Designing a nanobody against a bacterial methionine--tRNA ligase

An aspartate on a loop of our target touches a whole run of residues in the starting nanobody's CDR2. The target is a methionine--tRNA ligase from a candidate bacterial phylum, possibly just one domain of it. Every structure and binding outcome here is a computational estimate, and none has been measured.

The target sequence is: MITIEDFQKLDIRIGTIKSAERLEDSKRLLKLTVDFGDETRTILAGISKTVEDPETLVGKQSPFLFNLEPKELAGVTSEGMMLCASSDDAPVMLSPVTEVKPGSQIS

The starting nanobody is: DVQLVESGGGLVHPGGSLRLSCAASGRTDRVLIMGWFRQAPGKDREFVAAITRGGRVTYYADSVQGRFTISRDNDKNSVYLQMNSLKPEDTAVYYCAAERFFFFIDFAGELDYWGRGTQVTVSS

A model of the two together, with the target as the first chain:
């Protein structure tokens, strides 16, 4: 069990994907440029094998953990984490039912 | 509360084959990825191969692509690594590993559960 104080440690925001590209050194990660309104971040997401054309992601919104410690993966610094539903074979993207402002807080 | 037990290691000549097995028991319902890492003496542990719970998605290190095949048998809660065209540089302790989440999925970090390892030796 966690407390509400534990949940309040998470900063989860909706970001709008501005670009997506495959990485030469990873067959699993996409390099996303994500708009959060006041800033844009690079975030790596493990959805490469489930996305036939990364350009189809441009303009889509998803929830991101915004206050995750940055991590270098495949030679790129990732400044957050895309939140996905886990299936048996892939992470599955989530989106708001109705479009929101980039950077909108999730609670 | 997930236990992983490897078997199938041994001594083989270059060009030979081995099949490693990893049997999982305990709270396996939440395990989303299983796979293999290896560690040679004096070297860092490195990723070898992984397979999703559904069995439809596999991952391989470049050094083993085309030579090794990972598979799973859900009825036995087991994952297998068929290693063909073995080379002396494949000599290592091979560890079975499992993870409950799709976090940081390049397999560079610590996974949740690890086996004790099984030795594979390819004599040159």
């Amino acid at each position: 069990m966690i407390t509400i104080e534990d949940f309040q440690k998470l900063d989860i925001r909706i970001g709008t994907i501005k670009s997506a590209e495959r990485l030469e050194d990873s067959k699993r990660l996409l390099k996303l440029t994500v708009d959060f309104g006041d800033e844009t971040r690079t975030i790596l997401a493990g959805i490469s094998k489930t996305v036939e054309d990364p350009e189809t992601l441009v303009g889509k919104q998803s929830p991101f953990l915004f206050n995750l410690e940055p991590k270098e993966l495949a030679g790129v610094t990732s400044e957050g984490m895309m939140l996905c539903a886990s299936s048996d074979d892939a992470p599955v993207m989530l989106s708001p039912v109705t479009e929101v402002k980039p950077g909108s807080q999730i609670s | 509360d997930v236990q992983l037990v490897e078997s199938g290691g041994g001594l083989v000549h270059p060009g030979g084959s081995l099949r490693l097995s990893c049997a999982a028991s305990g709270r396996t319902d939440r395990v989303l990825i299983m796979g293999w890492f290896r560690q040679a003496p004096g070297k860092d542990r490195e990723f070898v191969a992984a397979i999703t719970r559904g069995g439809r998605v596999t991952y391989y290190a470049d050094s083993v692509q085309g030579r090794f095949t990972i598979s799973r048998d859900n009825d036995k809660n087991s994952v297998y690594l068929q290693m063909n065209s073995l080379k002396p540089e494949d000599t290592a302790v091979y560890y079975c590993a499992a993870e409950r989440f799709f976090f940081f999925i390049d397999f560079a970090g610590e996974l949740d559960y690890w086996g004790r390892g099984t030795q594979v030796t390819v004599s040159s």

Numbering runs sequentially along each chain, without an antibody scheme. That target aspartate is Asp89, next to Asp88, and the site also includes the target's basic Arg28 and Lys49. Each design is compared with the parent sequence, meaning the best one so far.

1. We begin in CDR3 with phenylalanine 102 to tryptophan. The phenylalanine rests against the target's Ser86, Asp89, Ala90 and Pro91. The substitution is predicted to be neutral, so the parent stays. Tryptophan keeps Ser86 and Pro91 and gains a backbone hydrogen bond with the target's Arg28, apparently an even trade.

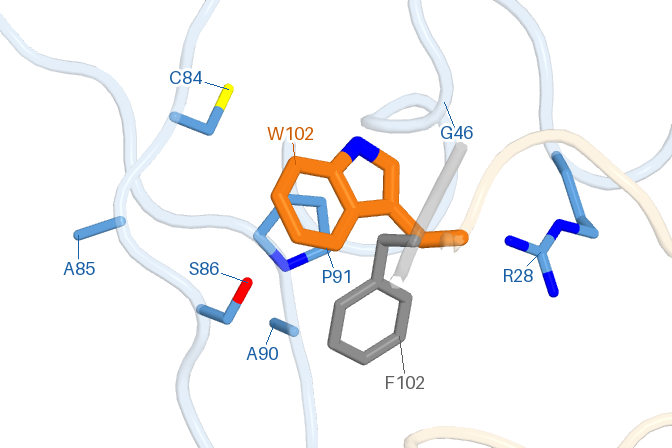
Phenylalanine 102 to tryptophan near the target's Arg28, Ser86 and Pro91, with the old side chain gray, the new one orange and the target blue. Only one of the repeated predictions is pictured each time, with dashes for its possible hydrogen bonds; only those that persist from model to model count as bonds in the text.

2. Next is isoleucine 105 to aspartate, in CDR3. The isoleucine touches the target's Arg28 and Leu29, with a backbone hydrogen bond to the former. The modelled interface improves, and this becomes the parent sequence. Aspartate keeps the hydrogen bond and adds a salt bridge to Arg28, so pairing that positive charge is the likely benefit.

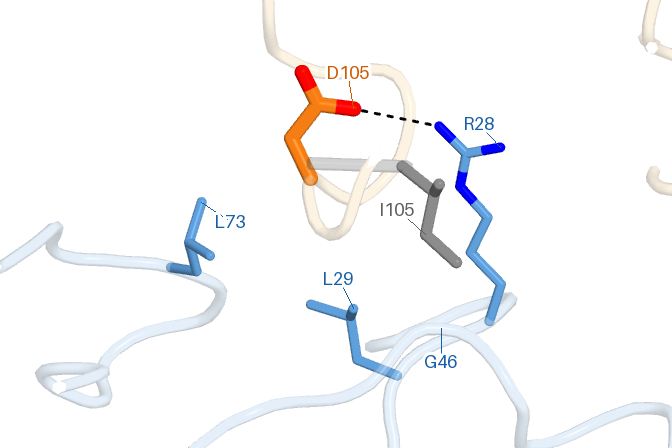
Isoleucine 105 to aspartate, with the target's Arg28 and Leu29.

3. This design combines tyrosine 59 to aspartate, in CDR2, with phenylalanine 102 to tryptophan. The tyrosine lies against the target's Lys27, Arg28 and Lys49, and the phenylalanine against Ser86, Ala90 and Pro91. The pair is predicted to be beneficial, and both are kept. Asp59 forms salt bridges with Arg28 and Lys49, while Trp102 hydrogen-bonds to Ser86. Since tryptophan alone was neutral earlier, the new acid may matter more, but it is never tested separately.

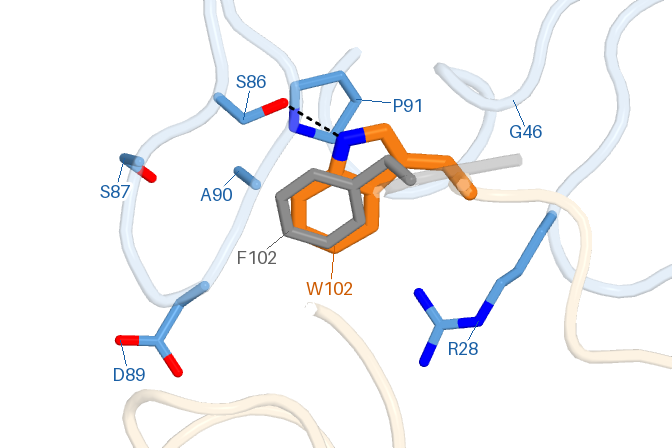
Phenylalanine 102 to tryptophan, with the target's Gly46, Ser86, Asp89, Ala90 and Pro91.

4. Now we take glycine 54 to serine in CDR2, along with tryptophan 102 to phenylalanine and aspartate 105 to isoleucine. On the target, the glycine's backbone bonds to Asp88 and Asp89, the tryptophan bonds to Ser86, and the aspartate engages Ser26 through Arg28. The result is a poorer predicted binder and is set aside. Ser54 bonds to Asp89, but the nanobody's Thr52, Gly55 and Arg56 lose their hydrogen bonds to it. Both CDR3 replacements also give up polar contacts, so the cause could lie in either loop.

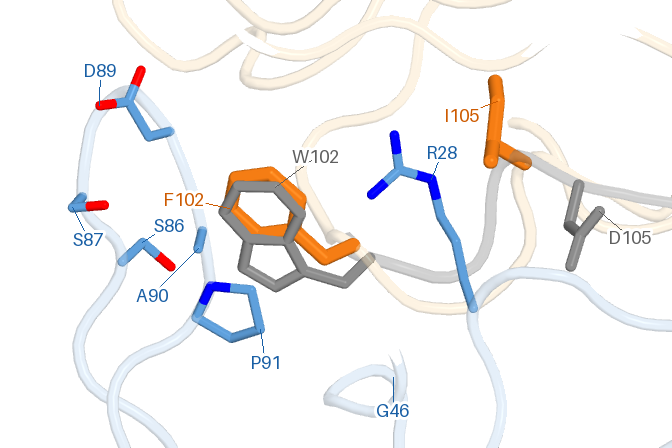
Tryptophan 102 to phenylalanine and aspartate 105 to isoleucine, with the target's Arg28, Ser86 and Pro91.

5. Here we change isoleucine 33 to leucine in CDR1, and phenylalanine 103 to glutamine and aspartate 106 to glutamate in CDR3. The isoleucine touches the target's Arg28, the phenylalanine touches Leu29, and the aspartate only grazes Asp25 and Ser26. Together they are predicted to stabilize the complex, and all three carry forward. Gln103 hydrogen-bonds to the target's Ser78 and the backbone of Leu44 and Gly80. The longer Glu106 reaches Arg28 for a salt bridge, while Leu33 hardly meets it. The new polar contacts plausibly help, though we cannot divide the credit.

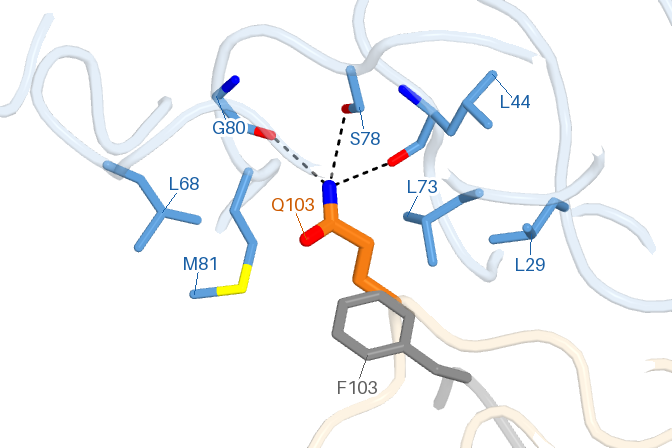
Phenylalanine 103 to glutamine, with the target's Leu44, Ser78, Gly80 and Met81.

6. We pair arginine 56 to asparagine, in CDR2, with glutamine 103 to methionine. The arginine makes a salt bridge with the target's Asp89, and the glutamine makes the hydrogen bonds just described. The modelled interface deteriorates, and we keep the parent. Asn56 still hydrogen-bonds to Asp89 but has no charge, and Met103 merely touches the target's Leu73. Either loss of polar contact could be responsible.

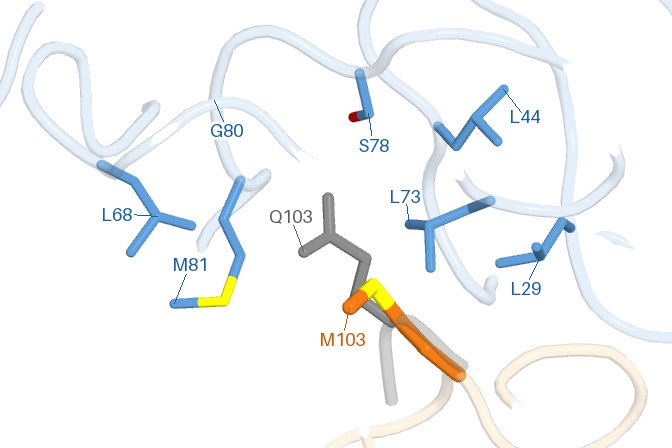
Glutamine 103 to methionine, with the target's Leu44, Leu73, Ser78 and Gly80.

7. Consider valine 57 to glutamate, where the CDR2 valine leans on the target's Lys49. This is predicted to be harmful, and valine stays. Glutamate makes only glancing contact with Lys49 and the target's Asp89. It probably sacrifices nonpolar packing without earning a salt bridge, and brings one acid near another.

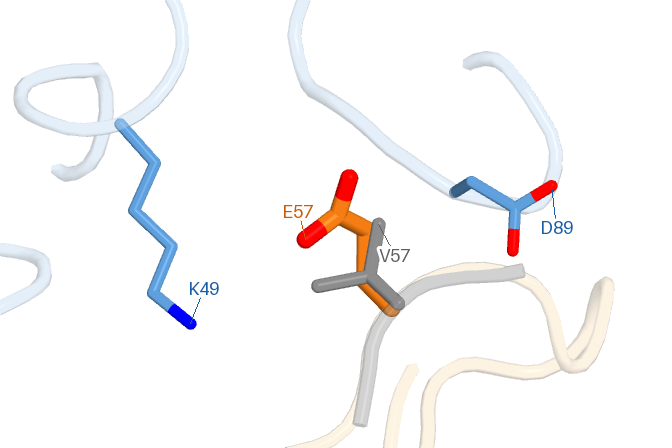
Valine 57 to glutamate, with the target's Lys49 and Asp89.

8. This design takes leucine 32 to glutamate in CDR1, arginine 56 to threonine, and phenylalanine 104 to tryptophan in CDR3. On the target, the leucine brushes Ser86 through Asp88, the arginine pairs with Asp89, and the phenylalanine touches Arg28. The combination is predicted to be strongly deleterious and is dropped. Glu32 hydrogen-bonds to Ser86, Thr56 to Asp89, and Trp104 stays on Arg28, but the salt bridges from the nanobody's positions 56 and 106 are gone. Removing a positive charge and adding a negative one near the acidic loop may explain the drop.

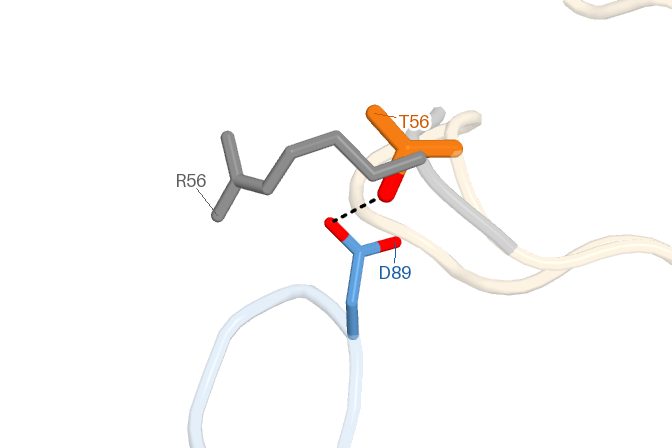
Arginine 56 to threonine, with the target's Asp89.

9. We revisit aspartate 105 to isoleucine, this time alone. In the current parent, the aspartate simply lies against the target's Ser26. The reversal is predicted to be helpful and gives us a new parent sequence. Isoleucine scarcely touches the target's Arg28, while the nanobody's Leu32, Leu33 and Thr58 gain contacts and Gln103 loses hydrogen bonds, so the contacts offer no simple explanation. Perhaps the acid that helped in design 2 became redundant once Asp59 was there to pair with Arg28.

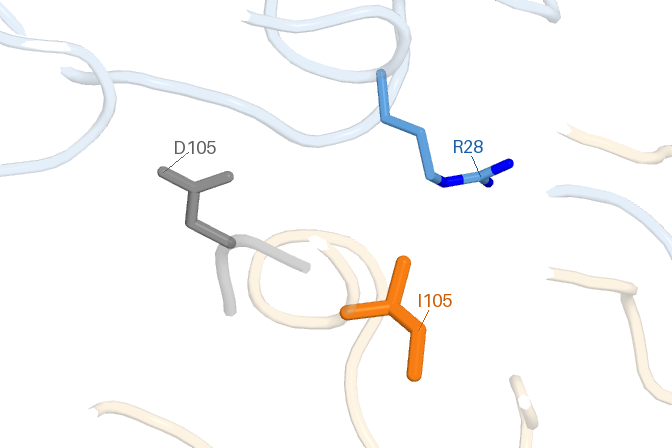
Aspartate 105 to isoleucine near the target's Arg28, with the old binder laid onto the new pose.

10. Phenylalanine 101 to arginine alters a CDR3 residue that sits against the target's Met81. It is predicted to destabilize the complex, so the parent stands. Arginine still touches Met81, but the nanobody's Phe104 loses the target's Lys71. An aromatic ring presumably suits the nonpolar methionine better than a charged group does.

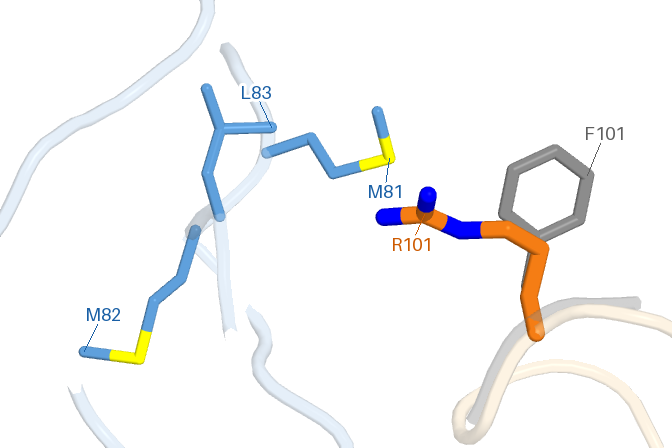
Phenylalanine 101 to arginine, with the target's Met81, Met82 and Leu83.

11. Back in CDR2, we try glycine 54 to proline. The glycine shares a backbone hydrogen bond with the target's Asp88. The modelled interface deteriorates sharply, and glycine is retained. Proline touches Asp88 but has no amide hydrogen to donate, and the nanobody's Arg53, Gly55 and Arg56 also lose backbone bonds to the two aspartates. The rigid ring likely distorts the whole turn.

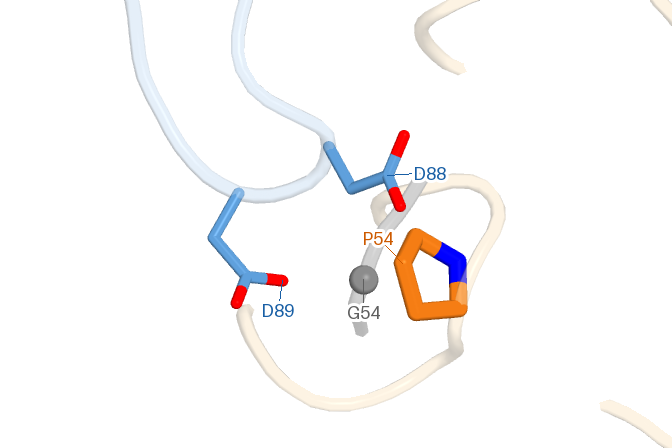
Glycine 54 to proline, with the target's Asp88 and Asp89.

12. With tryptophan 102 to serine, we replace a residue that spans the target's Ser86, Asp89, Ala90 and Pro91 and hydrogen-bonds to Ser86 and Arg28. This is a much poorer predicted binder, and tryptophan stays. Serine finds no lasting contact with the target. It seems too small to cover a surface that either aromatic residue can reach.

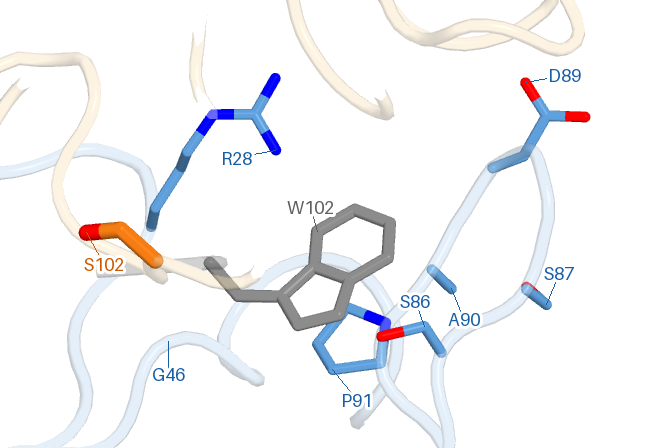
Tryptophan 102 to serine, with the target's Arg28, Ser86, Ala90 and Pro91.

13. Next comes glycine 55 to leucine, at a CDR2 position whose backbone bonds to the target's Asp89. The substitution is predicted to be very harmful and is discarded. That bond survives, but the nanobody's Thr58 and Trp102 lose backbone bonds to the target's Lys49 and Arg28. The turn may need a shape that glycine adopts easily, so a bulky side chain could disturb contacts farther away.

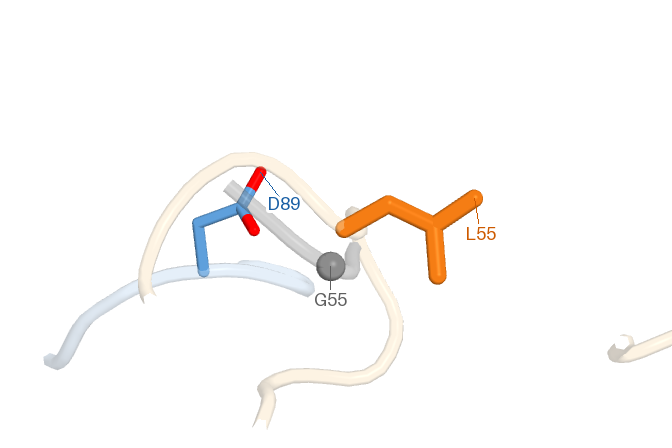
Glycine 55 to leucine, with the target's Asp89.

14. Arginine 56 to aspartate reverses the charge of the residue that pairs with the target's Asp89. The change is predicted to be deleterious, leaving the parent in place. The backbone bond remains, but two negative charges now sit close together. Trading attraction for repulsion is the likely cost, and the loss of the salt bridge fits designs 6 and 8 as well.

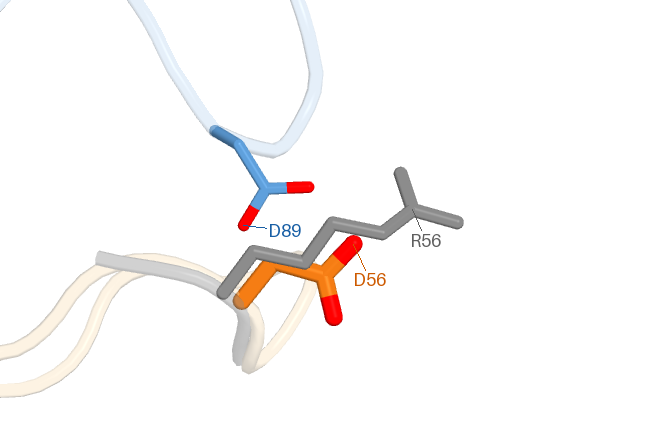
Arginine 56 to aspartate, with the target's Asp89.

15. We turn to threonine 58 to alanine, where the CDR2 backbone hydrogen-bonds to the target's Lys49. This is predicted to be harmless but no advance, so threonine stays. Alanine makes the same bond, suggesting that the side chain contributes little.

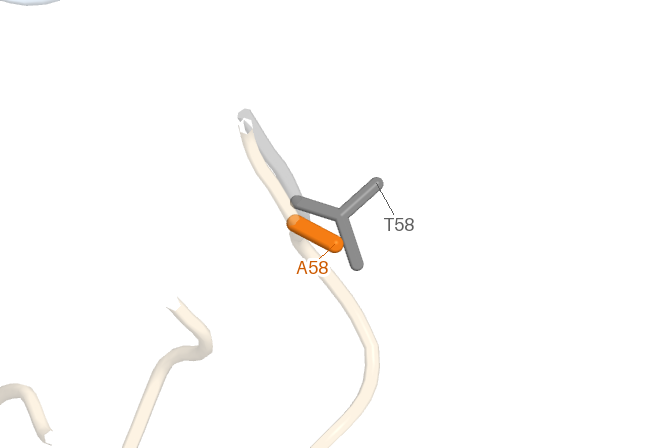
Threonine 58 to alanine, with no target residue close enough to be drawn.

16. This design joins glycine 55 to isoleucine with valine 57 to isoleucine. The glycine bonds to the target's Asp89, and the valine touches Lys49. The pair is predicted to destabilize the complex severely and is rejected. No reliable binding pose emerges, so we have no new contacts to read. Design 13 makes bulk at position 55 the main suspect, although isoleucine 57 is untested alone.

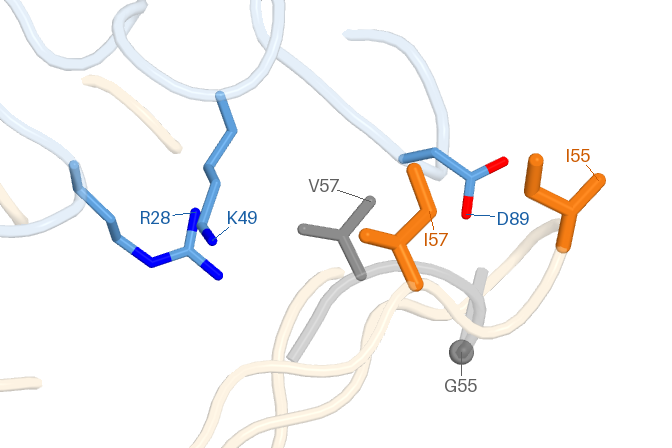
Glycine 55 to isoleucine and valine 57 to isoleucine, with the target's Arg28, Lys49 and Asp89.

17. Here we make glycine 54 to asparagine and arginine 56 to phenylalanine. The glycine bonds to the backbone of the target's Asp88, and the arginine pairs with Asp89. We get a far poorer predicted binder and keep the parent. Again the model cannot place the nanobody with confidence. Crowding the turn and removing its charge partner for Asp89 could both contribute.

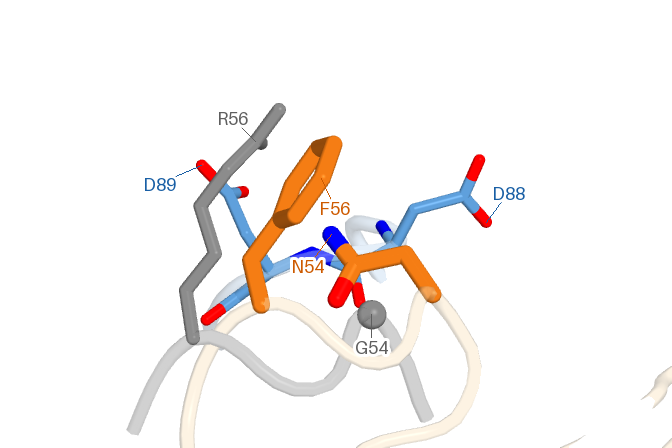
Glycine 54 to asparagine and arginine 56 to phenylalanine, with the target's Asp88 and Asp89.

The best overall is design 9, a far better predicted binder than the start, with a confidently modelled interface. It carries Leu33, Asp59, Trp102, Gln103 and Glu106, with position 105 back at isoleucine.

Its sequence is: DVQLVESGGGLVHPGGSLRLSCAASGRTDRVLLMGWFRQAPGKDREFVAAITRGGRVTDYADSVQGRFTISRDNDKNSVYLQMNSLKPEDTAVYYCAAERFWQFIEFAGELDYWGRGTQVTVSS

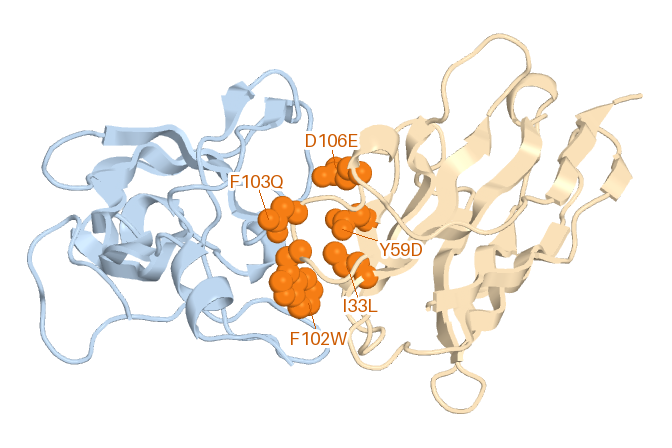
The whole final complex, with the target pale blue, the nanobody pale orange and the side chains that differ from the start as orange spheres.

So what does this target want? At its acidic Asp88 and Asp89, the predictions favor a CDR2 turn that offers backbone hydrogen bonds, with glycines at 54 and 55 flanked by Arg53 and Arg56. At its basic Arg28 and Lys49, they favor a well-placed acid, here the nanobody's Asp59, with nonpolar Val57 nearby. In CDR3, they favor a large aromatic at 102 over the target's Ser86 to Pro91, and phenylalanine over arginine at 101 against its Met81. The nanobody's position 58 tolerates alanine, while the preference at 105 depends on the surrounding sequence. The modelled changes to avoid are proline or bulk in the glycine turn, acids at 56 or 57, and a small side chain at 102.